# A minibinder for a sigma-70 factor: greasy helices with a polar rim

A surface that mixes hydrocarbon with charge poses a double problem. A binder has to cover the nonpolar patches closely, yet any polar group it buries loses its water and needs a new partner. The site considered here, on an RNA polymerase sigma-70 factor from Bacteroidota (possibly a single domain of it), has tyrosines, leucines and valines interspersed with arginines, lysines and histidines.

Target sequence: MTKSDRNKNVCHEKVFNELFKSLSKDLYNFLYYKYGENNNPEDVVQVAFEKLWKNCKMVVPDKAKSFIYTVANNEMLNSISRKKTALNYSIQKPKDHSIESPEYLLEEKEYHERLKKAIEELTEEQRVTFLLNRVDGKKHQEIADLLGISKKTVEKRIYTTLKILRKKVETDKI

Starting binder, 71 residues: MSLLDLFKKIMPDFDFSPEESKLLQSFLIGLPDYTDEKIEKNQKRFRKKMKKIRKKRGGKGEDDEEEEEEQ

In silico complex, binder last:
């Protein structure tokens, strides 16, 4: 009846190291997809695990993942707040190089820029959910568990995001 | 090759060839039903095709990579 006592917190180095190995890359990708590169996701990952270690007596292994994601997200929001006066916008690439060449060539460049811009214009929730699925290859249930939402919400969000992206990139091809 | 690396290229600079851009676009938003059963297979196909395109652009011939036929 004390088997649950063996894993009552994450202060054991082996448990902590396994959490770091299993979660650190996914946490980085989550932060990058949600907030972009400008807010140093690597540093935030490090801070989150340092806080997990400092609070390890209060965190059971089953709650460690949610603790780390919550701490990392809060640390990112604090970092953004501290930098708000130094950063004005995250999108800088004005497309001012429109040389009137053959229309086919210009059209392909425009589609690429539209895709990039469309992804950048998604909500944070849409972008992170979509990129976890397409880029990281995570399945719908895995994303649901990671984000703390229902599988149905993940599926609906991906469907909606695809509709938005197709509309912004090209005419719908039904 | 990680799609995150390609996404980082899109964010800071635009240097994909038209062929690469078309492949990336088709992979990300192509067919609407990237079901859970197909996501891993489609990622493998995308990486393989992107690798071939990259070899043609700047590969110095093949680096002795023999493709194994995937089932």
């Amino acid at each position: 009846m004390t088997k649950s006592d063996r894993n009552k917190n994450v202060c054991h180095e082996k448990v902590f190291n396994e959490l770091f190995k299993s979660l650190s890359k996914d946490l980085y990708n989550f932060l990058y997809y949600k907030y972009g590169e400008n807010n140093n996701p690597e540093d935030v990952v490090q801070v989150a695990f340092e806080k997990l270690w400092k609070n390890c007596k209060m965190v059971v292994p089953d709650k460690a993942k949610s603790f780390i994601y919550t701490v990392a997200n809060n640390e990112m929001l604090n970092s953004i707040s501290r930098k708000k006066t130094a950063l004005n916008y995250s999108i800088q690439k004005p497309k001012d190089h429109s040389i009137e060449s053959p229309e086919y060539l210009l059209e392909e460049k425009e589609y690429h820029e539209r895709l990039k811009k469309a992804i950048e214009e998604l909500t944070e929730e849409q972008r992170v959910t979509f990129l976890l699925n397409r880029v990281d290859g995570k399945k719908h249930q895995e994303i649901a568990d990671l984000l703390g939402i229902s599988k149905k919400t993940v599926e609906k969000r991906i469907y909606t995001t695809l509709k938005i992206l197709r509309k912004k990139v090209e005419t719908d091809k039904i | 090759m990680s799609l995150l690396d390609l996404f980082k290229k899109i964010m800071p600079d635009f240097d994909f060839s038209p062929e690469e851009s078309k492949l990336l676009q088709s992979f990300l938003i192509g067919l609407p039903d990237y079901t859970d059963e197909k996501i891993e297979k489609n990622q493998k196909r995308f990486r393989k095709k992107m690798k071939k395109i990259r070899k043609k652009r700047g590969g110095k011939g093949e680096d002795d990579e023999e493709e194994e036929e995937e089932q």

Every structure and every effect on binding described here is a computational prediction, not a measurement.

Three binder helices meet the target. Helix 1 lies against the target's Y28, Y32, Y33 and V135, helix 2 runs from target L115 toward R166, and helix 3 sits by target residues R134 to H140. Each round edits the best design so far, called the parent, and is judged against it.

## Helix 2 and the flanking hydrogen bonds

Round 1 makes I29M, which is predicted to weaken binding. In the parent, binder I29 nestles among the target's L162, L165, R166 and V169, and its backbone hydrogen-bonds to R166. With methionine, the binder cannot be placed reliably. A compact, branched side chain may suit this hollow better than a long, flexible one.

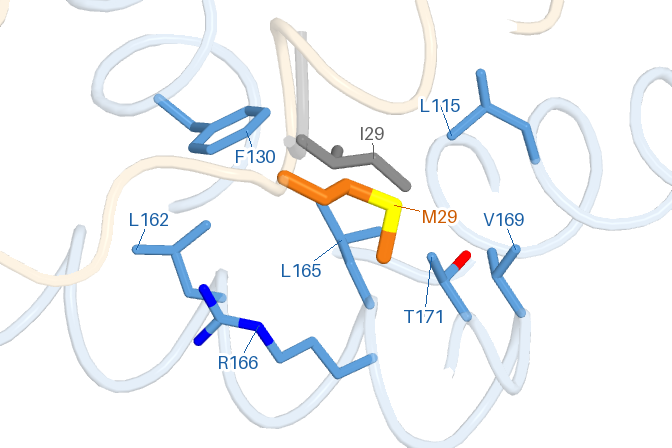
I29M beside the target's L162, L165, R166 and V169, with the old side chain gray, the new one orange and target residues blue. Here and below, any dashes link polar atoms that lie close in one sampled model; the text follows the consensus of the predictions, so the two can differ.

In round 2, S21K gives a predicted loss. Binder S21, on helix 2, only grazes the target's H112, and the lysine variant has no dependable binding mode. Lysine could be too long for the space, but so faint an original contact explains little.

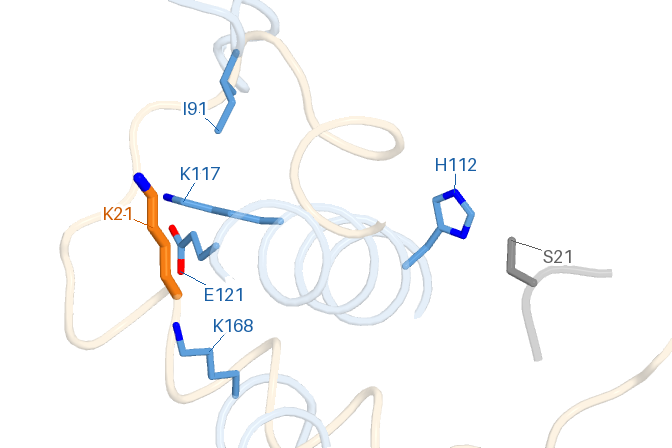
S21K laid onto the parent's pose, with target residues including H112 and K117.

Round 3 combines L28Q and Q43V, and the modelled interaction gets weaker. Binder L28 rests on target L115 and makes a backbone hydrogen bond to R134, while Q43 on helix 3 bonds to the target backbone at R134 and V135. The variant's position is uncertain. One edit puts an amide at a greasy contact and the other removes an amide from a polar one, so either could be responsible.

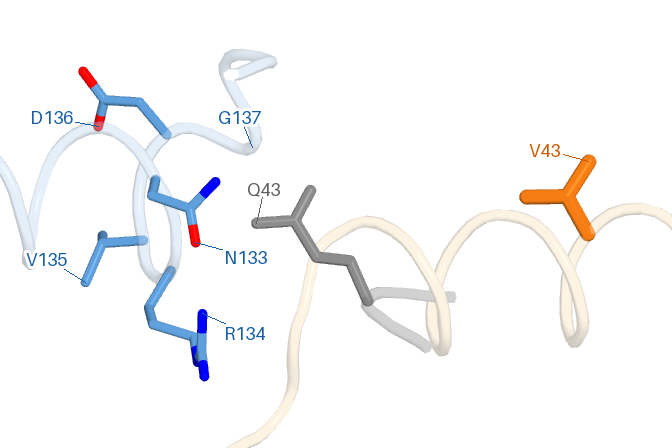
Q43V laid onto the parent's pose, near the target's R134, V135 and D136.

With K8M in round 4, the design is expected to be a weaker binder. Binder K8, on helix 1, lies along the target's Y32 ring and hydrogen-bonds to Y28. Methionine offers a similar nonpolar stem but no amino group, which may be why no convincing complex emerges. The starting design remains the parent.

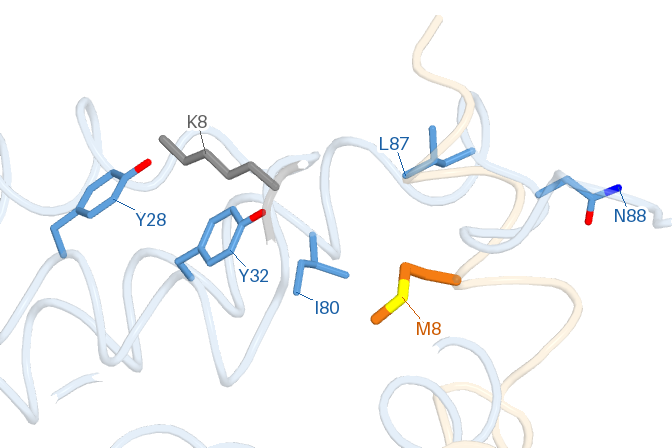
K8M laid onto the parent's pose, with the target's Y28 and Y32.

## Helix 1, the central loop and target R134

Round 5 introduces L4F, I10F and F27Y, for a large predicted gain. Binder F4 keeps the leucine's contacts with target Y28, N29, Y32 and Y33 and also reaches V135. Where I10 only brushed target H112, F10 lies against H112, L115 and K116, with a backbone hydrogen bond to H112. Binder Y27 turns a marginal contact with target R134 into a close one and hydrogen-bonds to its backbone.

Elsewhere, binder F7 gains target Y33 and binder L28 settles against R134, while binder F16 leaves H112. Broader rings and an added hydroxyl plausibly fill out the interface, although no single edit can take the credit. All three pass into the new parent.

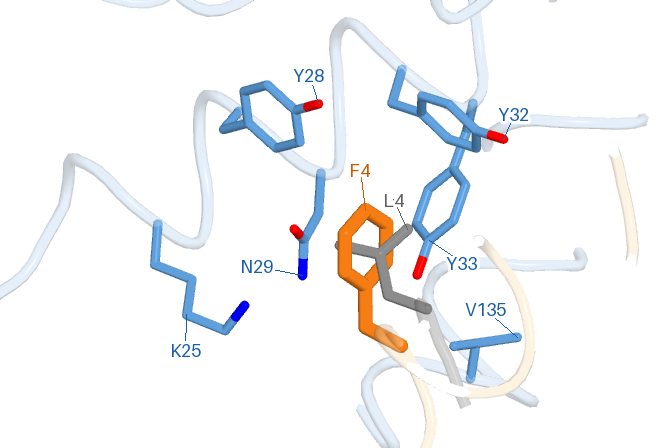
L4F among the target's Y28, N29, Y32, Y33 and V135.

Round 6 pairs L31P with Y34L in the loop after helix 2 and is predicted to weaken binding. Position 31 loses its backbone hydrogen bond to target R166 and only skims R134. Position 34 gives up R134 for a faint touch on target H140. Binder Q25, L28 and D36 also lose packing against target L115, R134 and H140, respectively, which suggests that a reshaped loop disturbs its neighbours.

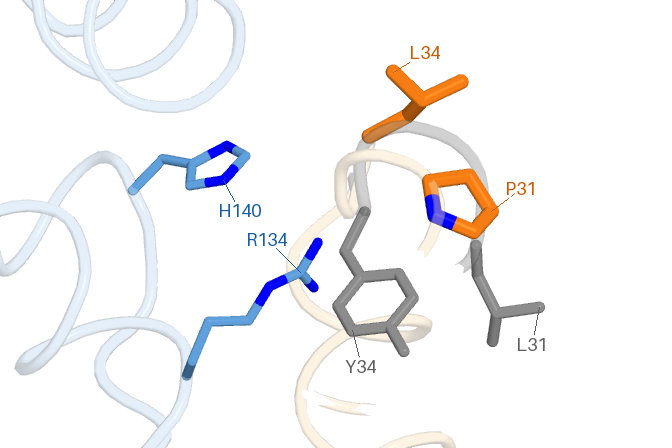
Y34L and L31P near the target's R134 and H140, with the old binder laid onto the new pose.

In round 7, F4I and D33N bring a large predicted loss. Binder F4 spans the target's tyrosine cluster and V135, whereas binder D33, in the loop, is only just in reach of target R134 and L162. The variant has no trustworthy placement. Losing the ring is the likelier cause, given its broad contact, but removing a negative charge near arginine may also matter.

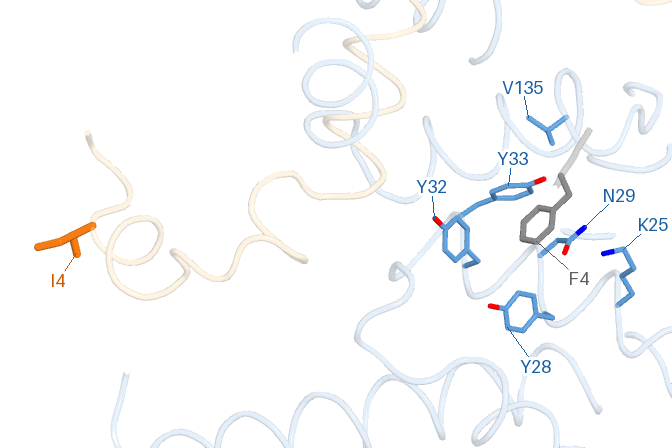
F4I laid onto the parent's pose, facing the target's Y28, N29, Y32 and Y33.

## Nonpolar contacts across the three helices

Round 8 makes I29W, Y34Q and I39N, and the modelled interaction gets much weaker. In the parent, binder I29 occupies the hollow by target L162 and V169, while binder Y34 and I39 both lean on target R134. The variant finds no well-defined site. Tryptophan may overfill the hollow, and the two amides offer less nonpolar cover for the arginine's stem, but these effects cannot be separated.

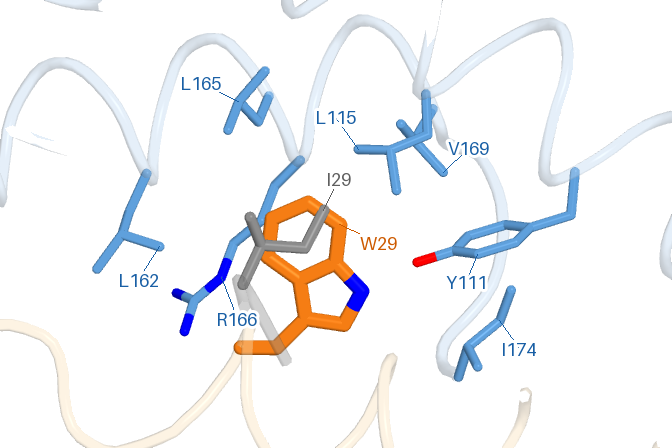
I29W with the target's L162, L165, R166 and V169.

The design from round 9, carrying L3V, F7M and G30P, is expected to be a far weaker binder. Binder L3 touches target V135, binder F7 bridges target Y32, Y33, I119, L131 and V135, and binder G30 lies loosely by target R166. Where the variant sits is unclear. It has a shorter side chain, one ring fewer and a stiffer loop, and any of these could spoil the fit.

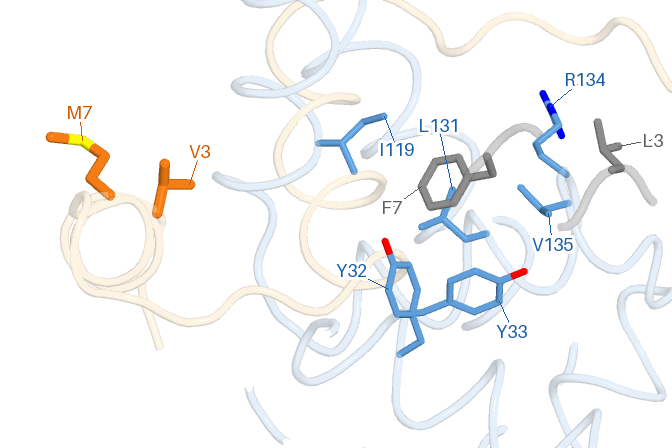
F7M and L3V laid onto the parent's pose, near the target's Y32, Y33, L131 and V135.

Round 10 tests I39L, which is predicted to strengthen binding. On helix 3, the parent's isoleucine contacts only target R134, while leucine also reaches N133 and G137. The two residues are isomers, so shape is the likely explanation: leucine branches farther from the backbone and generally sits more comfortably in a helix. The edit is carried forward.

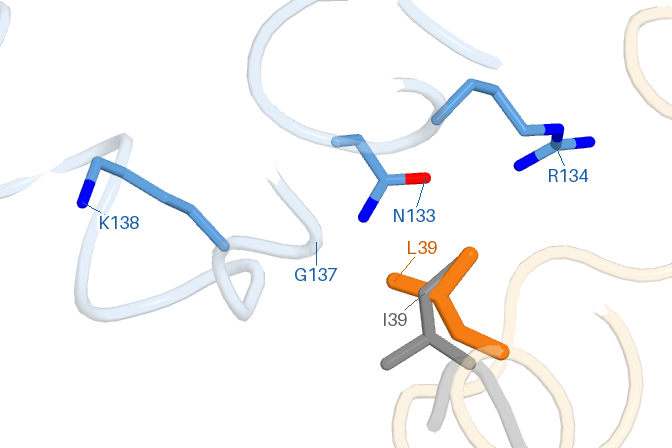
I39L beside the target's N133, R134, G137 and K138.

## Helix 2 and the adjoining end of helix 1

Round 11 combines M11R, S21A and Y27R, with a large predicted loss. The binder shifts to a different pose. Binder M11 had lain against target K116 and E120, with a backbone hydrogen bond to K116, but R11 holds no lasting contact. Position 21 moves from target H112 to V135, and position 27 leaves R134 for glancing contacts with target P94, E100, Y104 and H112. The new arginines may be unwelcome beside the target's positive K116 and R134, though the edits are not tested apart.

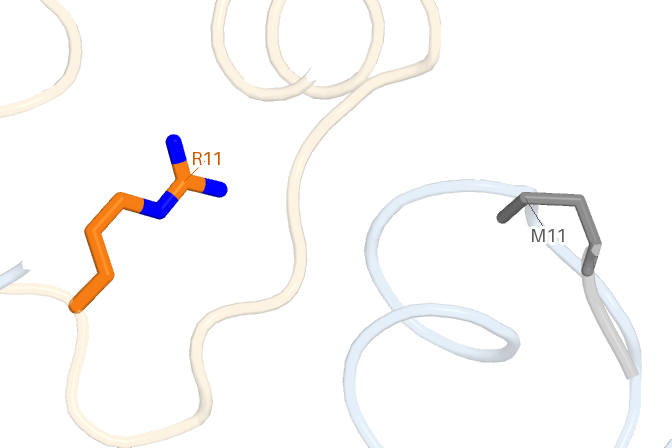
M11R with the old binder laid onto the new pose, where no target residue is close enough to be drawn.

In round 12, Y27D alone is predicted to weaken binding sharply. The pose changes again, and binder D27 merely brushes target K93, having lost the tyrosine's packing and hydrogen bond at R134. An acid might seem a natural partner for arginine, but designs with either charge at position 27 leave the parent's pose. The inference is that this position needs an aromatic ring more than a charge.

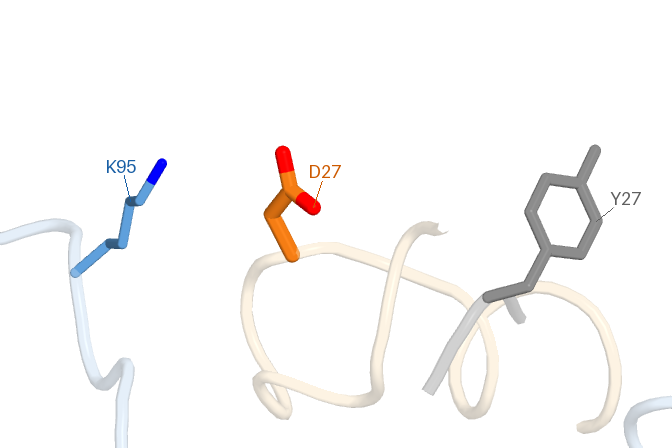
Y27D near the target's K95, with the old binder laid onto the new pose.

With I29L in round 13, the modelled interaction gets weaker. Binder L29 keeps target L165, R166 and V169, along with the backbone hydrogen bond, but loses L162. Taken with the methionine and tryptophan variants, this suggests that the hollow selects isoleucine's particular shape. The same swap that helps at position 39 is a predicted loss here.

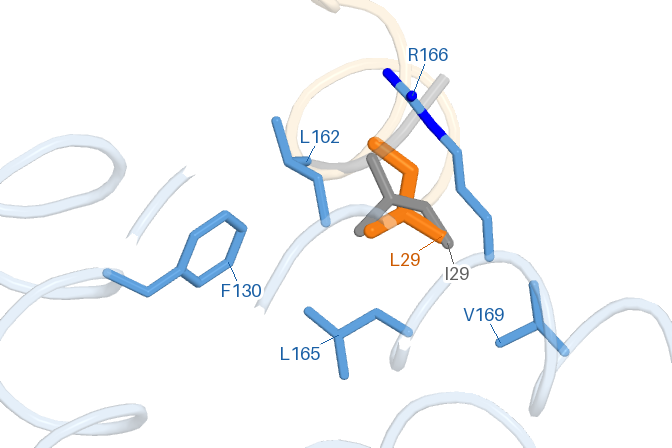
I29L among the target's F130, L162, L165, R166 and V169.

## The loops and the polar rim

Round 14 makes D13G and Q43R, and the result is expected to be a stronger binder. In the loop after helix 1, binder D13 contacts and hydrogen-bonds to target H112, but also sits near the like-charged target E113. Glycine gives up most of that contact and removes the repulsion. At position 43, glutamine's hydrogen bond to the target backbone at R134 gives way to arginine's at V135, with added contact at G137. Binder Q25 also gains target Y111. Charge relief and longer reach may both contribute, and both edits join the parent.

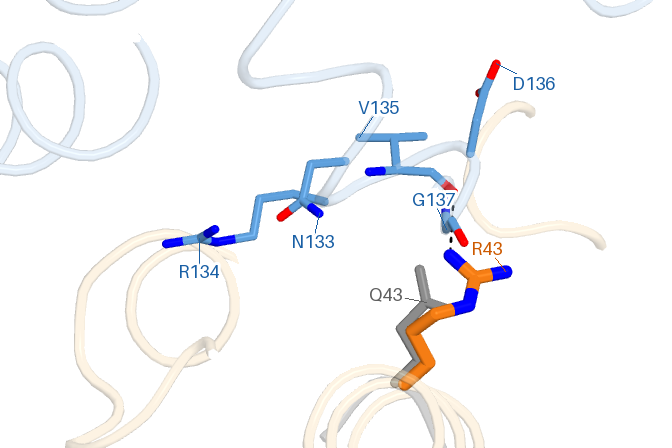
Q43R beside the target's R134, V135, D136 and G137.

Round 15 pairs K22M with L31P and gives a predicted loss. On helix 2, methionine rests on target Y111 just as lysine did. Binder P31 loses steady contact with the target, including the backbone hydrogen bond to R166, although binder G30 picks one up. That bond at position 31 is missing in both proline variants, which casts suspicion on proline without isolating it.

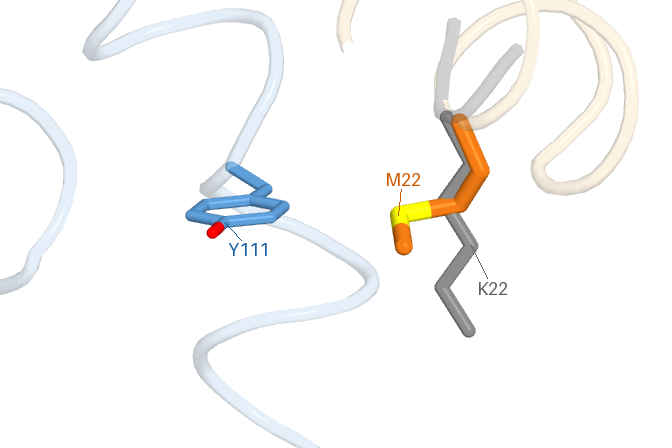
K22M next to the target's Y111.

## The whole interface

The best design is the one from round 14, carrying L4F, I10F, D13G, F27Y, I39L and Q43R. It is predicted to bind far more strongly than the start, and its interface is modelled with confidence.

Final sequence: MSLFDLFKKFMPGFDFSPEESKLLQSYLIGLPDYTDEKLEKNRKRFRKKMKKIRKKRGGKGEDDEEEEEEQ

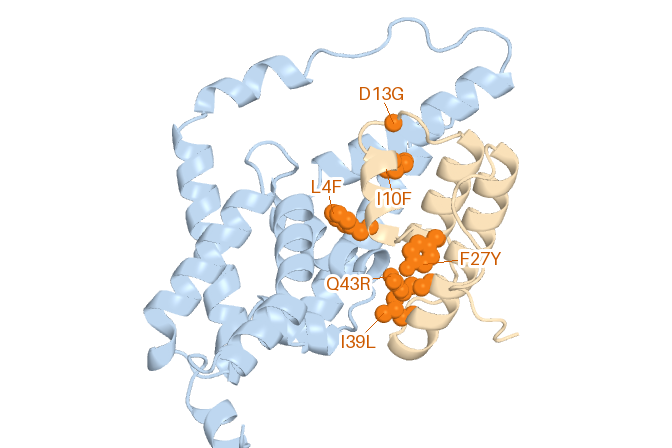
The final complex, with the target pale blue, the binder pale orange and side chains that differ from the start shown as orange spheres.

On binder helix 1, the predictions favor aromatic rings at 4 and 7 against the target's tyrosines and V135, and another at 10 over H112, L115 and K116, though these are only changed in combination. Lysine at 8 supplies a hydrogen bond to target Y28. On helix 2, they favor tyrosine at 27 and leucine at 28 around target R134, with isoleucine at 29 between L162 and V169. On helix 3, they favor leucine at 39 near target G137 and a long hydrogen-bond donor at 43 that reaches the target's backbone.

The same predictions argue against charge at binder position 27, lysine at 21 and reshaping the side chain at 29. More tentatively, they discourage proline at 30 or 31 and an acid near target E113. Overall, this target appears to want closely fitted nonpolar side chains, edged by hydrogen bonds that often go to its backbone.